Reading an antibody interface on a Bacillota oxidoreductase

The binder covers a surface of strands, loops and the edges of helices, where nonpolar side chains lie among charged ones. This surface belongs to the target, a pyridine nucleotide-disulphide oxidoreductase from Bacillota, of which the sequence shown may be one domain. The binder is an antibody Fv with heavy (HC) and light (LC) chains, each numbered sequentially.

Target sequence: MLYPYTVFLDPPLSRVGLTTKEAKAQGYKIKEGTLPVNHMPRHKINNDVRGIFKVVIDEATHKILGATLYGMQSEELINIIKLAIDQDLDYTILRDSIYTHPTMIESFNDLFNI

Starting binder: VH: QVQLQESGPGLVKPSETLSLTCTVSGFSVSDYNNHWVRQAPGKGLEWLGVILIFGDEFYNTPFTSRLTISVDTSKNQFSLKLSSVTAADTAVYYCARQYFDRLDHWGQGTLVTVSS VL: EIVLTQSPDFQSVTPKEKVTITCRASQSVNIYLHWYQQKPDQSPKLLIKHASTLESGIPSRFSGSGSGTDFTLTINSLEAEDAATYYCQQGIGLPFTFGQGTKLEIK

The predicted pose of the binder on its target:
């Protein structure tokens, strides 16, 4: 059962779906995207540049299998990924979407550029 | 009182799997990110990987194909398996707890020697 | 990967001297740099967090400074018990990385 989780560490840790290990154990051939938070413009503006985002993609179907977001505002961003998983979206929709600037979510253009 | 204690075989043959367990007390293993770090004799600290609160893992790049970290919440333990070991894997292995962005508590370390 | 380079690798020091150890990061780690002390045959011990904040119970002769890429650990008036190896560690993201270490020995 897929549930989004957040632990309010400093910075927060949020996740949904399968880890890399779980996806491989279930027989998926996967792609991983990772993006250090200190490479994101909005986090630099807010002076909290800690963390890393990771996504796990089914290579065959382009479906998002899971995500781990460690960083500021991850508790909000995880819900967008949860919604994308619920709707079986191709991950390229998140990669190619137009987001407001500057925002944390605009970093999905880079996170999903696998 | 927060404590971490490594345990496992001190001698492992080349090509086999190194397996270690960290038993923790004073906190629940499922409430913190928990790390493995090693130190070859006379050398510096080498970060190996972490298992996160929700069970996802991050590994140091050279180890991604050989290293598995797992957790057993019922025993309050987390574990390391390193496959296909060579003499280069001889080291003192430490488990450590993450607090915020640093490692605030460490085990005493256990020496693992890889030898025929 | 963020590489941390410490200087010097080794220093032989006299008690009561001021000792300075540096750590340089290959890219900015902001203030998220920590210092550890490791005495012979012991596990590392956290000394300084976030570049400059002493961990509870650490003597005031230890201090840290820096931000971005350049960091310094200072021991004012070295004591014999400070003979150890010192490591910097960045916590800006995963993976964590450590510097190669600086060994201090008493002359």
């Amino acid at each position: 059962m897929l549930y989004p989780y957040t632990v309010f560490l400093d910075p927060p840790l949020s996740r949904v779906g399968l880890t890399t290990k779980e996806a491989k154990a279930q027989g998926y051939k996967i792609k991983e995207g990772t993006l250090p938070v200190n490479h994101m413009p909005r986090h630099k503006i807010n002076n909290d540049v800690r963390g890393i985002f990771k996504v796990v993609i089914d290579e065959a179907t382009h479906k998002i299998l899971g995500a781990t977001l460690y960083g500021m505002q991850s508790e909000e961003l995880i819900n967008i990924i949860k919604l994308a998983i619920d709707q079986d979206l191709d991950y390229t929709i998140l990669r190619d979407s137009i987001y407001t600037h500057p925002t944390m979510i605009e970093s999905f253009n880079d996170l999903f550029n696998i | 009182q927060v404590q971490l204690q490594e345990s496992g075989p001190g001698l492992v043959k080349p090509s086999e799997t190194l397996s270690l367990t960290c038993t923790v007390s004073g906190f629940s293993v499922s409430d913190y990110n928990n790390h493995w770090v090693r130190q070859a004799p006379g050398k510096g600290l080498e970060w190996l990987g972490v298992i996160l609160i929700f069970g996802d893992e991050f590994y140091n790049t050279p180890f991604t194909s050989r290293l598995t970290i797992s957790v057993d919440t019922s025993k309050n333990q987390f574990s390391l398996k390193l496959s296909s070991v060579t003499a280069a894997d001889t080291a003192v292995y430490y488990c450590a707890r993450q607090y915020f962005d640093r490692l605030d508590h460490w085990g005493q370390g256990t020496l693992v020697t890889v030898s025929s | 990967e963020i590489v941390l380079t410490q200087s010097p690798d080794f220093q032989s020091v006299t008690p009561k001297e001021k000792v300075t150890i540096t750590c340089r990061a290959s890219q900015s780690v902001n203030i998220y740099l920590h210092w550890y002390q490791q005495k012979p045959d012991q596990s590392p011990k956290l000394l300084i967090k976030h570049a400059s904040t002493l961990e509870s119970g650490i003597p005031s002769r230890f201090s840290g400074s820096g931000s971005g890429t350049d960091f310094t650990l200072t021991i004012n008036s070295l004591e014999a018990e400070d003979a150890a190896t010192y490591y910097c560690q960045q916590g800006i993201g995963l993976p964590f990385t450590f510097g190669q270490g600086t060994k201090l020995e008493i002359k």

All structures and binding effects here are predicted by computation, and none is measured. Each step applies one or two swaps to the working design, the best so far, and is judged against it.

Problem 1. In CDR-H2, HC Glu57 rests against target Lys21 and makes a backbone hydrogen bond to target Lys54. In CDR-H3, HC Gln98 hydrogen-bonds to target Tyr70. How do HC p.Glu57Asn and HC p.Gln98Phe affect complex formation?

Solution. Complex formation is predicted to be strongly disfavoured, so the starting design stays. No reliable bound structure emerges. Losing a charge beside target Lys21 or a polar partner for target Tyr70 could be responsible.

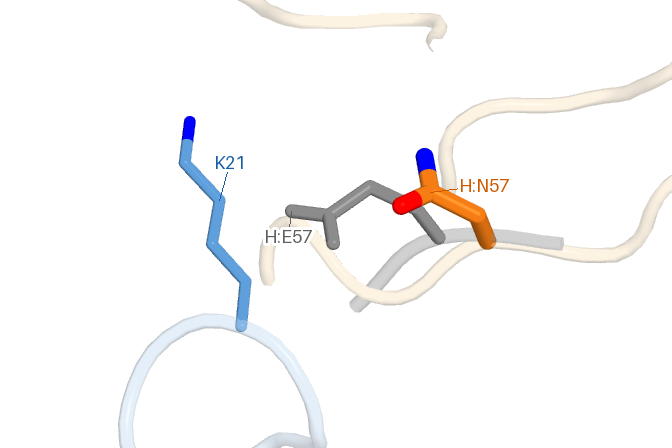
HC p.Glu57Asn beside target Lys21, with the old side chain gray, the new one orange and the target blue. Here and below, any dashes link polar atoms that lie close in one sampled model; the discussion ignores those that don't recur across predictions.

Problem 2. LC Tyr32, in CDR-L1, lies against target Arg50. Judge LC p.Tyr32Ser: does binding drop?

Solution. Yes, predicted binding drops sharply, and the swap is discarded. The variant cannot be placed with confidence. Serine is probably too small to replace a ring lying against arginine.

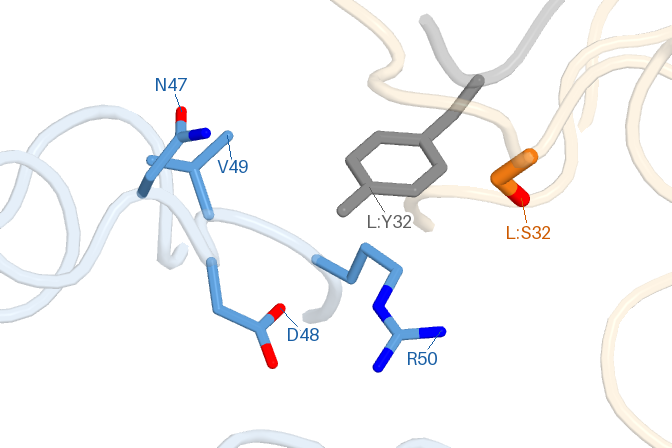
LC p.Tyr32Ser with target Asn47, Asp48, Val49 and Arg50.

Problem 3. HC Asn33, in CDR-H1, just grazes target Leu9 and Leu13. Is HC p.Asn33Leu bad news for binding?

Solution. Yes, the prediction is very bad news, and asparagine stays. With no dependable complex, contacts cannot explain the loss, though asparagine may help shape the binder's loops.

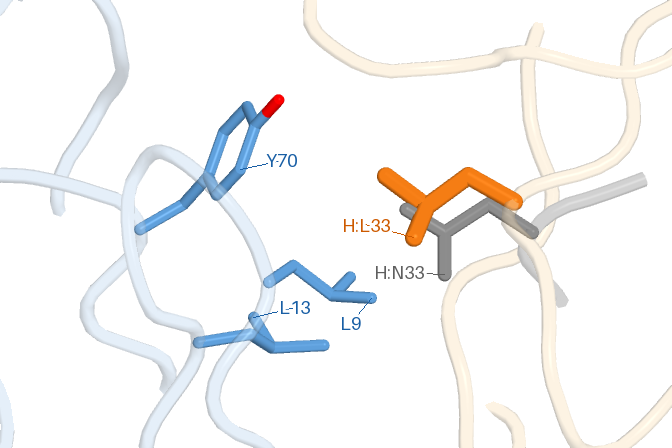
HC p.Asn33Leu with target Leu9, Leu13 and Tyr70.

Problem 4. In CDR-H2, HC Leu52 touches target Leu13, and HC Ile53 touches target Val7 and Leu9. Which binds more tightly, the working design or the variant with HC p.Leu52Met and HC p.Ile53Tyr?

Solution. The working design, by a wide predicted margin. The variant's placement is uncertain. This nonpolar patch may prefer compact side chains, but neither swap is tested alone.

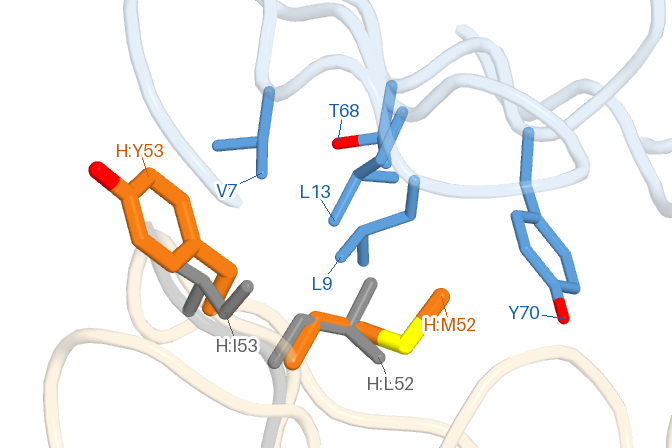
HC p.Leu52Met and HC p.Ile53Tyr with target Val7, Leu9 and Leu13.

Problem 5. LC Tyr32 meets target Arg50, and LC Leu94, in CDR-L3, meets target Ile52. What do LC p.Tyr32Lys and LC p.Leu94Ile do to complex formation?

Solution. It is predicted to be heavily disfavoured, and neither swap is kept. No convincing bound arrangement appears. A positive lysine replacing a ring beside arginine is a plausible cause, although the isoleucine may contribute.

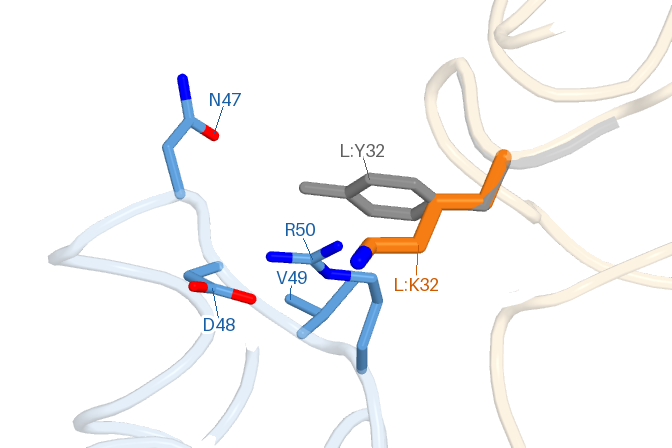
LC p.Tyr32Lys, overlaid on the earlier design's pose, with target Asp48, Val49 and Arg50.

Problem 6. HC Ile53 sits against target Val7 and Leu9. Judge HC p.Ile53Pro: does binding drop?

Solution. No, predicted binding holds about steady, and isoleucine stays. Proline touches target Val7 and Leu13, while HC Phe54 leaves target Arg15 and HC Glu57 loses its contacts with target Lys21 and Lys54. A small nonpolar ring seems an adequate substitute.

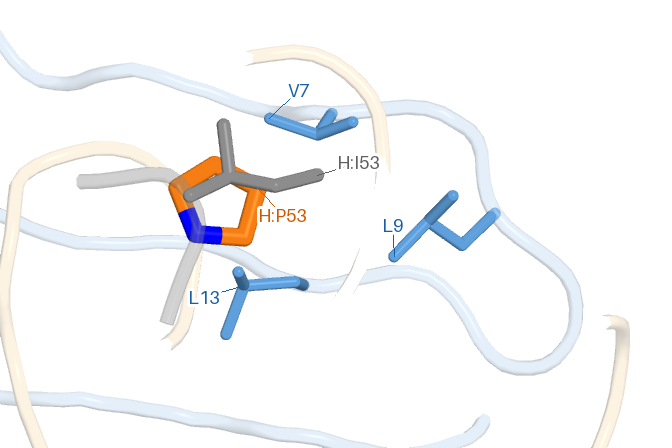
HC p.Ile53Pro with target Val7, Leu9 and Leu13.

Problem 7. HC Phe54, in CDR-H2, covers target Tyr5, Thr6, Val7 and Arg15. Is HC p.Phe54Gly bad news for binding?

Solution. No, the prediction is good news, and the swap enters the working design. Glycine only brushes target Tyr5, Arg15 and Thr19, so its contacts do not explain the gain. Its backbone freedom may let the loop settle more comfortably.

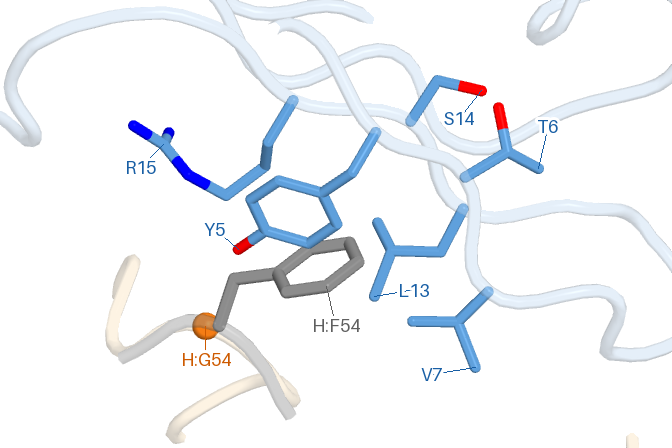
HC p.Phe54Gly with target Tyr5, Thr6, Val7 and Arg15.

Problem 8. LC Leu94 leans on target Ile52. Compare LC p.Leu94Met with the working design: which binds more tightly?

Solution. Neither; they look equivalent in prediction, and leucine stays. Methionine still meets target Ile52, probably filling the same nonpolar role. Nearby, target Asn38 trades contact with LC Ile92 for a hydrogen bond with LC Gln27.

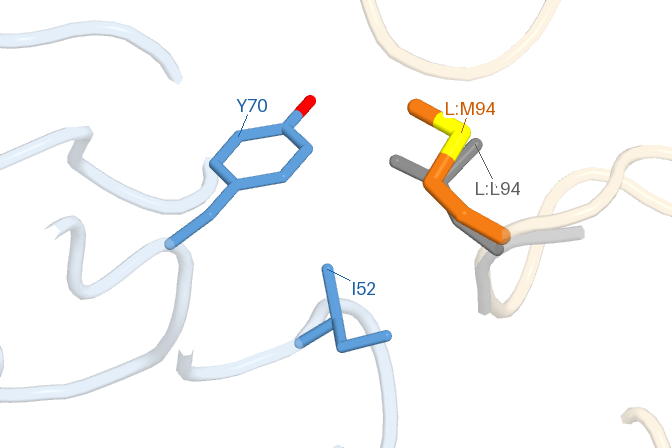
LC p.Leu94Met with target Ile52 and Tyr70.

Problem 9. HC Glu57 now forms a salt bridge with target Lys21 besides its backbone bond to target Lys54, and LC Tyr32 lies on target Arg50. How do HC p.Glu57Met and LC p.Tyr32Trp affect complex formation?

Solution. It is predicted to be disfavoured, and both swaps are dropped. Both new residues preserve their positions' packing, and the bond to target Lys54 survives. However, target Lys21 loses the salt bridge and a hydrogen bond to the backbone of framework residue HC Ile69, which may explain the decline.

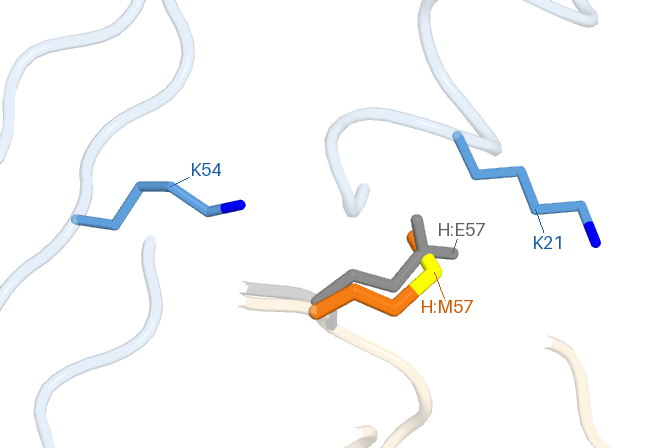
HC p.Glu57Met with target Lys21 and Lys54.

Problem 10. HC Ile53 contacts target Val7 and Leu9, while LC Gln27, in CDR-L1, skims target Asn38 and His39. Judge HC p.Ile53Trp with LC p.Gln27Asn: does binding drop?

Solution. Yes, predicted binding drops, and the working design stands. Tryptophan reaches target Tyr5, Val7 and Leu13, asparagine makes no lasting contact, and HC Ile69 loses its bond to target Lys21. The bulky ring may nudge the heavy chain aside, though either swap could be at fault.

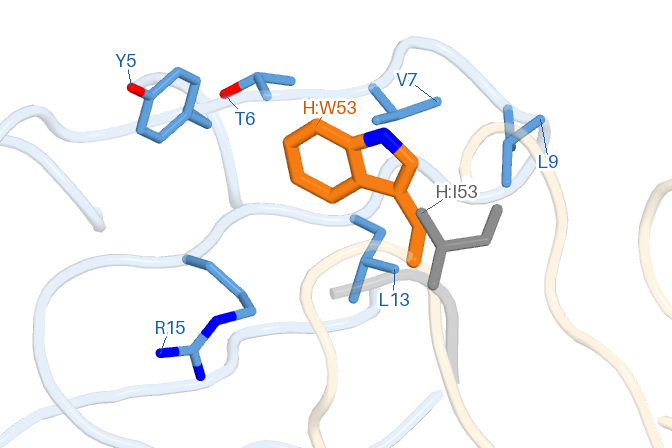
HC p.Ile53Trp with target Tyr5, Val7, Leu9 and Leu13.

Problem 11. LC Gly93, in CDR-L3, lies just within reach of target Gly51. Is LC p.Gly93Leu bad news for binding?

Solution. Yes, it is predicted to be very bad news, and glycine stays. No trustworthy complex emerges. A side chain here may crowd the spot where the LC Ile92 backbone pairs with target Gly51.

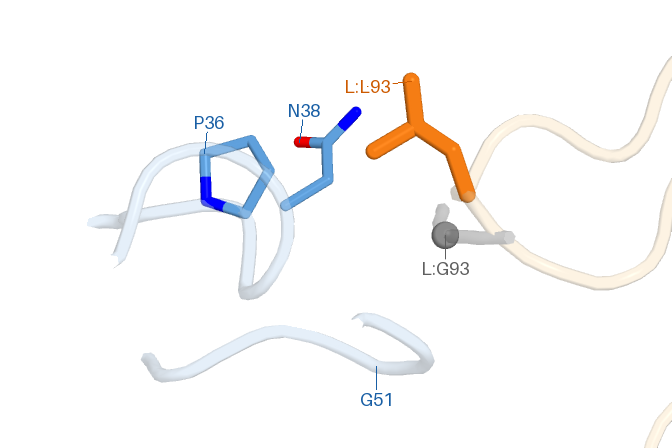
LC p.Gly93Leu with target Pro36, Asn38 and Gly51.

Problem 12. LC Ile92 nestles against target Asn38 and Val49 and bonds backbone to backbone with target Gly51. Which binds more tightly, LC p.Ile92Asp or the working design?

Solution. The working design is predicted to bind far more tightly. Aspartate only grazes these residues and target Arg42 and Arg50, and the backbone bond disappears. Despite the nearby arginines, this position seems to need nonpolar packing.

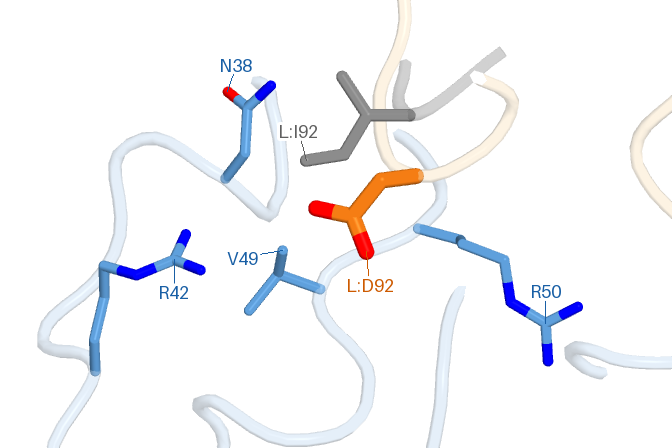
LC p.Ile92Asp with target Asn38, Arg42, Val49 and Arg50.

Problem 13. HC Phe58, in CDR-H2, covers target Ile52 and Lys54, and LC Leu94 also touches target Ile52. What do HC p.Phe58Pro and LC p.Leu94Phe do to complex formation?

Solution. It is predicted to be strongly disfavoured, and the pair is rejected. The bound arrangement is unresolved. Proline removes an aromatic surface and may distort the backbone, but this step does not isolate its effect.

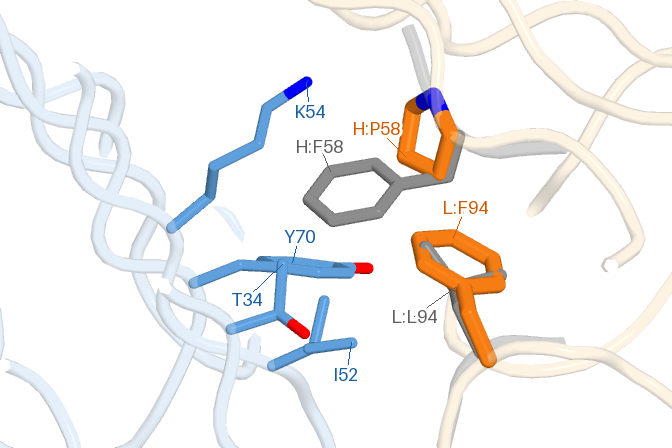
HC p.Phe58Pro and LC p.Leu94Phe, overlaid on the earlier design's pose, with target Ile52, Lys54 and Tyr70.

Problem 14. HC Phe100, in CDR-H3, presses on target Asp10, and LC Ile92 contacts target Asn38, Val49 and Gly51. Judge HC p.Phe100His with LC p.Ile92Val: does binding drop?

Solution. No, predicted binding climbs steeply, and both swaps join the working design. Histidine touches target Leu9 and Asp10, hydrogen-bonds to the latter's backbone, and bonds through its own backbone to target Tyr70. Valine meets target Val49 and Arg50 and keeps the bond to target Gly51. The new hydrogen bonds plausibly help, but the credit belongs to the pair.

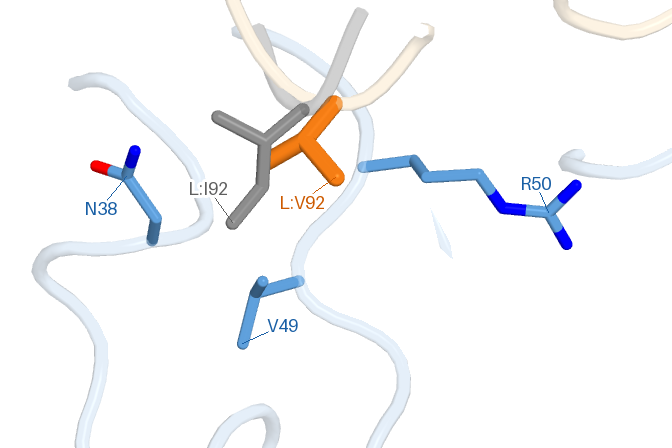
LC p.Ile92Val with target Asn38, Val49 and Arg50.

Problem 15. LC Tyr32 now rests on target Asp48 and Arg50, and LC His50, in CDR-L2, brushes target Asp10 and Arg50. Are LC p.Tyr32Lys and LC p.His50Arg bad news for binding?

Solution. Yes, the prediction is very bad news, and neither is kept. Lysine touches target Val49 and forms a salt bridge with target Asp10, while arginine finds no stable partner. HC His100 loses its hydrogen bonds, and HC Asp101 sits near the like charge of target Asp10. These disruptions probably outweigh the new bridge.

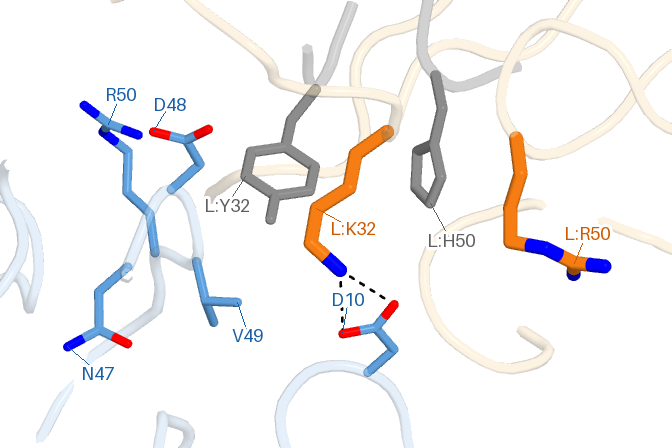
LC p.Tyr32Lys and LC p.His50Arg with target Asp10, Asp48, Val49 and Arg50.

Problem 16. HC His100 engages target Leu9, Asp10 and Tyr70, while LC Leu94 now scarcely reaches target Ile52. How do HC p.His100Ser and LC p.Leu94Phe affect complex formation?

Solution. It is predicted to be favoured, and both swaps are carried forward. Serine hydrogen-bonds to target Arg50 and to the side chain and backbone of target Asp10. Phenylalanine settles against target Ile52 and Tyr70. Either improved fit may contribute, and the result casts suspicion on the proline in step 13.

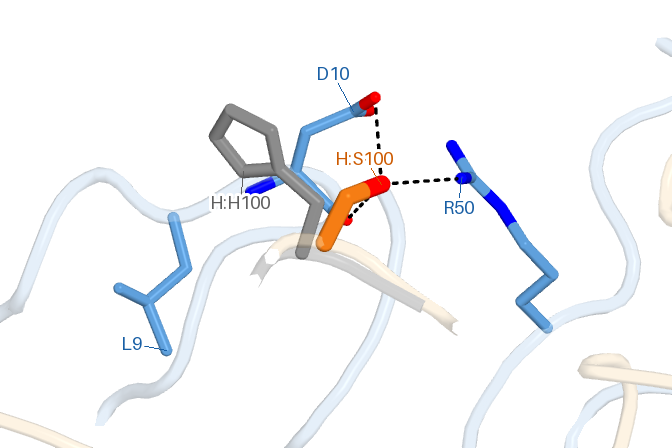
HC p.His100Ser with target Leu9, Asp10 and Arg50.

Problem 17. HC Asp101, in CDR-H3, forms a salt bridge with target Arg50. LC Tyr32 touches target Asp48 and Arg50 and hydrogen-bonds to the backbone of target Asn47. Which binds more tightly, the working design or the variant with HC p.Asp101Glu and LC p.Tyr32Trp?

Solution. Neither; their predicted binding is about equal, so the working design stays. Glutamate keeps the bridge, and tryptophan retains only the contact with target Arg50. An acid and an aromatic ring around this arginine seem to matter more than their exact identities.

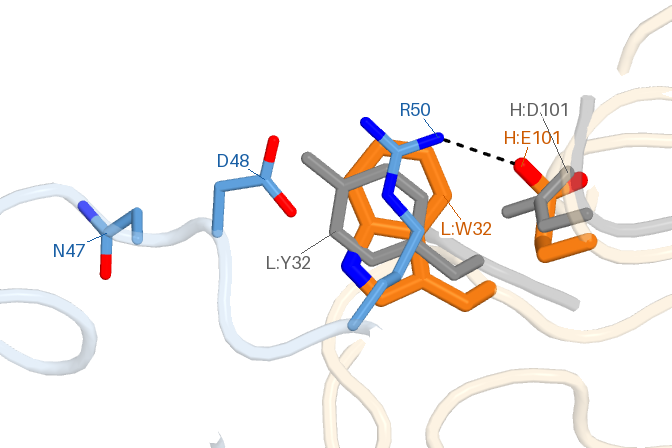
HC p.Asp101Glu and LC p.Tyr32Trp with target Asn47, Asp48 and Arg50.

Problem 18. HC Asp56, in CDR-H2, touches target Thr19, forms a salt bridge with target Lys54 and hydrogen-bonds to target Thr68. LC Asn30, in CDR-L1, grazes target Asn47. Judge HC p.Asp56Ser with LC p.Asn30Arg: does binding drop?

Solution. Yes, predicted binding drops sharply, and both swaps are discarded. The binder docks differently: serine has no steady contact, while arginine bonds to the backbone of target Ile64 and pairs with target Asp88. Losing the acidic anchor may release the original pose, or arginine may favour another.

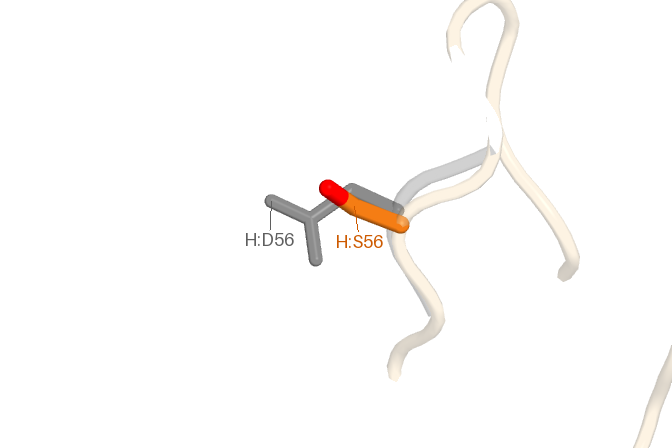
HC p.Asp56Ser, with the old binder overlaid on the new pose and no target residue close enough to draw.

The best design overall is the one from step 16, predicted to bind far better than the start. Relative to the start, it carries HC p.Phe54Gly, HC p.Phe100Ser, LC p.Ile92Val and LC p.Leu94Phe.

Final binder: VH: QVQLQESGPGLVKPSETLSLTCTVSGFSVSDYNNHWVRQAPGKGLEWLGVILIGGDEFYNTPFTSRLTISVDTSKNQFSLKLSSVTAADTAVYYCARQYSDRLDHWGQGTLVTVSS VL: EIVLTQSPDFQSVTPKEKVTITCRASQSVNIYLHWYQQKPDQSPKLLIKHASTLESGIPSRFSGSGSGTDFTLTINSLEAEDAATYYCQQGVGFPFTFGQGTKLEIK

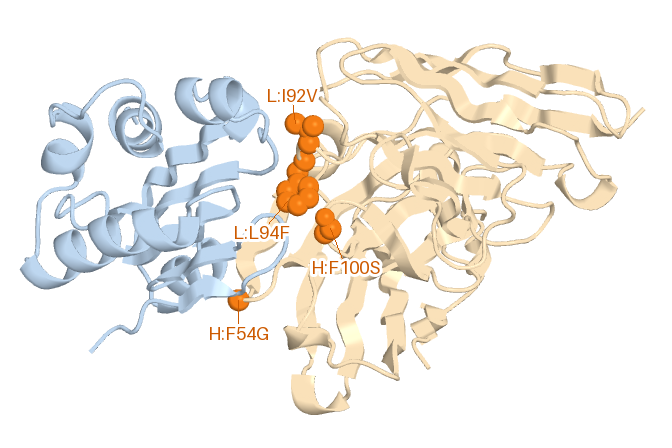
The whole final complex, with the target pale blue, the binder pale orange and side chains that differ from the start as orange spheres.

Against this target, the predictions favour nonpolar packing flanked by matched charges. Compact nonpolar residues at HC 52 and HC 53 cover target Val7, Leu9 and Leu13, and aromatic rings at HC 58 and LC 94 cover target Ile52. A small branched residue at LC 92 meets target Val49 while its backbone pairs with target Gly51. Acids at HC 56, HC 57 and HC 101 face target Lys54, Lys21 and Arg50, respectively. The predictions also favour an aromatic ring at LC 32, a small hydrogen-bonding residue at HC 100 beside target Asp10, a polar partner for target Tyr70 at HC 98, and glycine at HC 54.

Single swaps argue against serine at LC 32, aspartate at LC 92, and leucine at HC 33 or LC 93, where even lightly touching residues appear important. Paired swaps argue, less certainly, against large rings at HC 53, proline at HC 58, removing the CDR-H2 acids, and adding positive charge near target Arg50.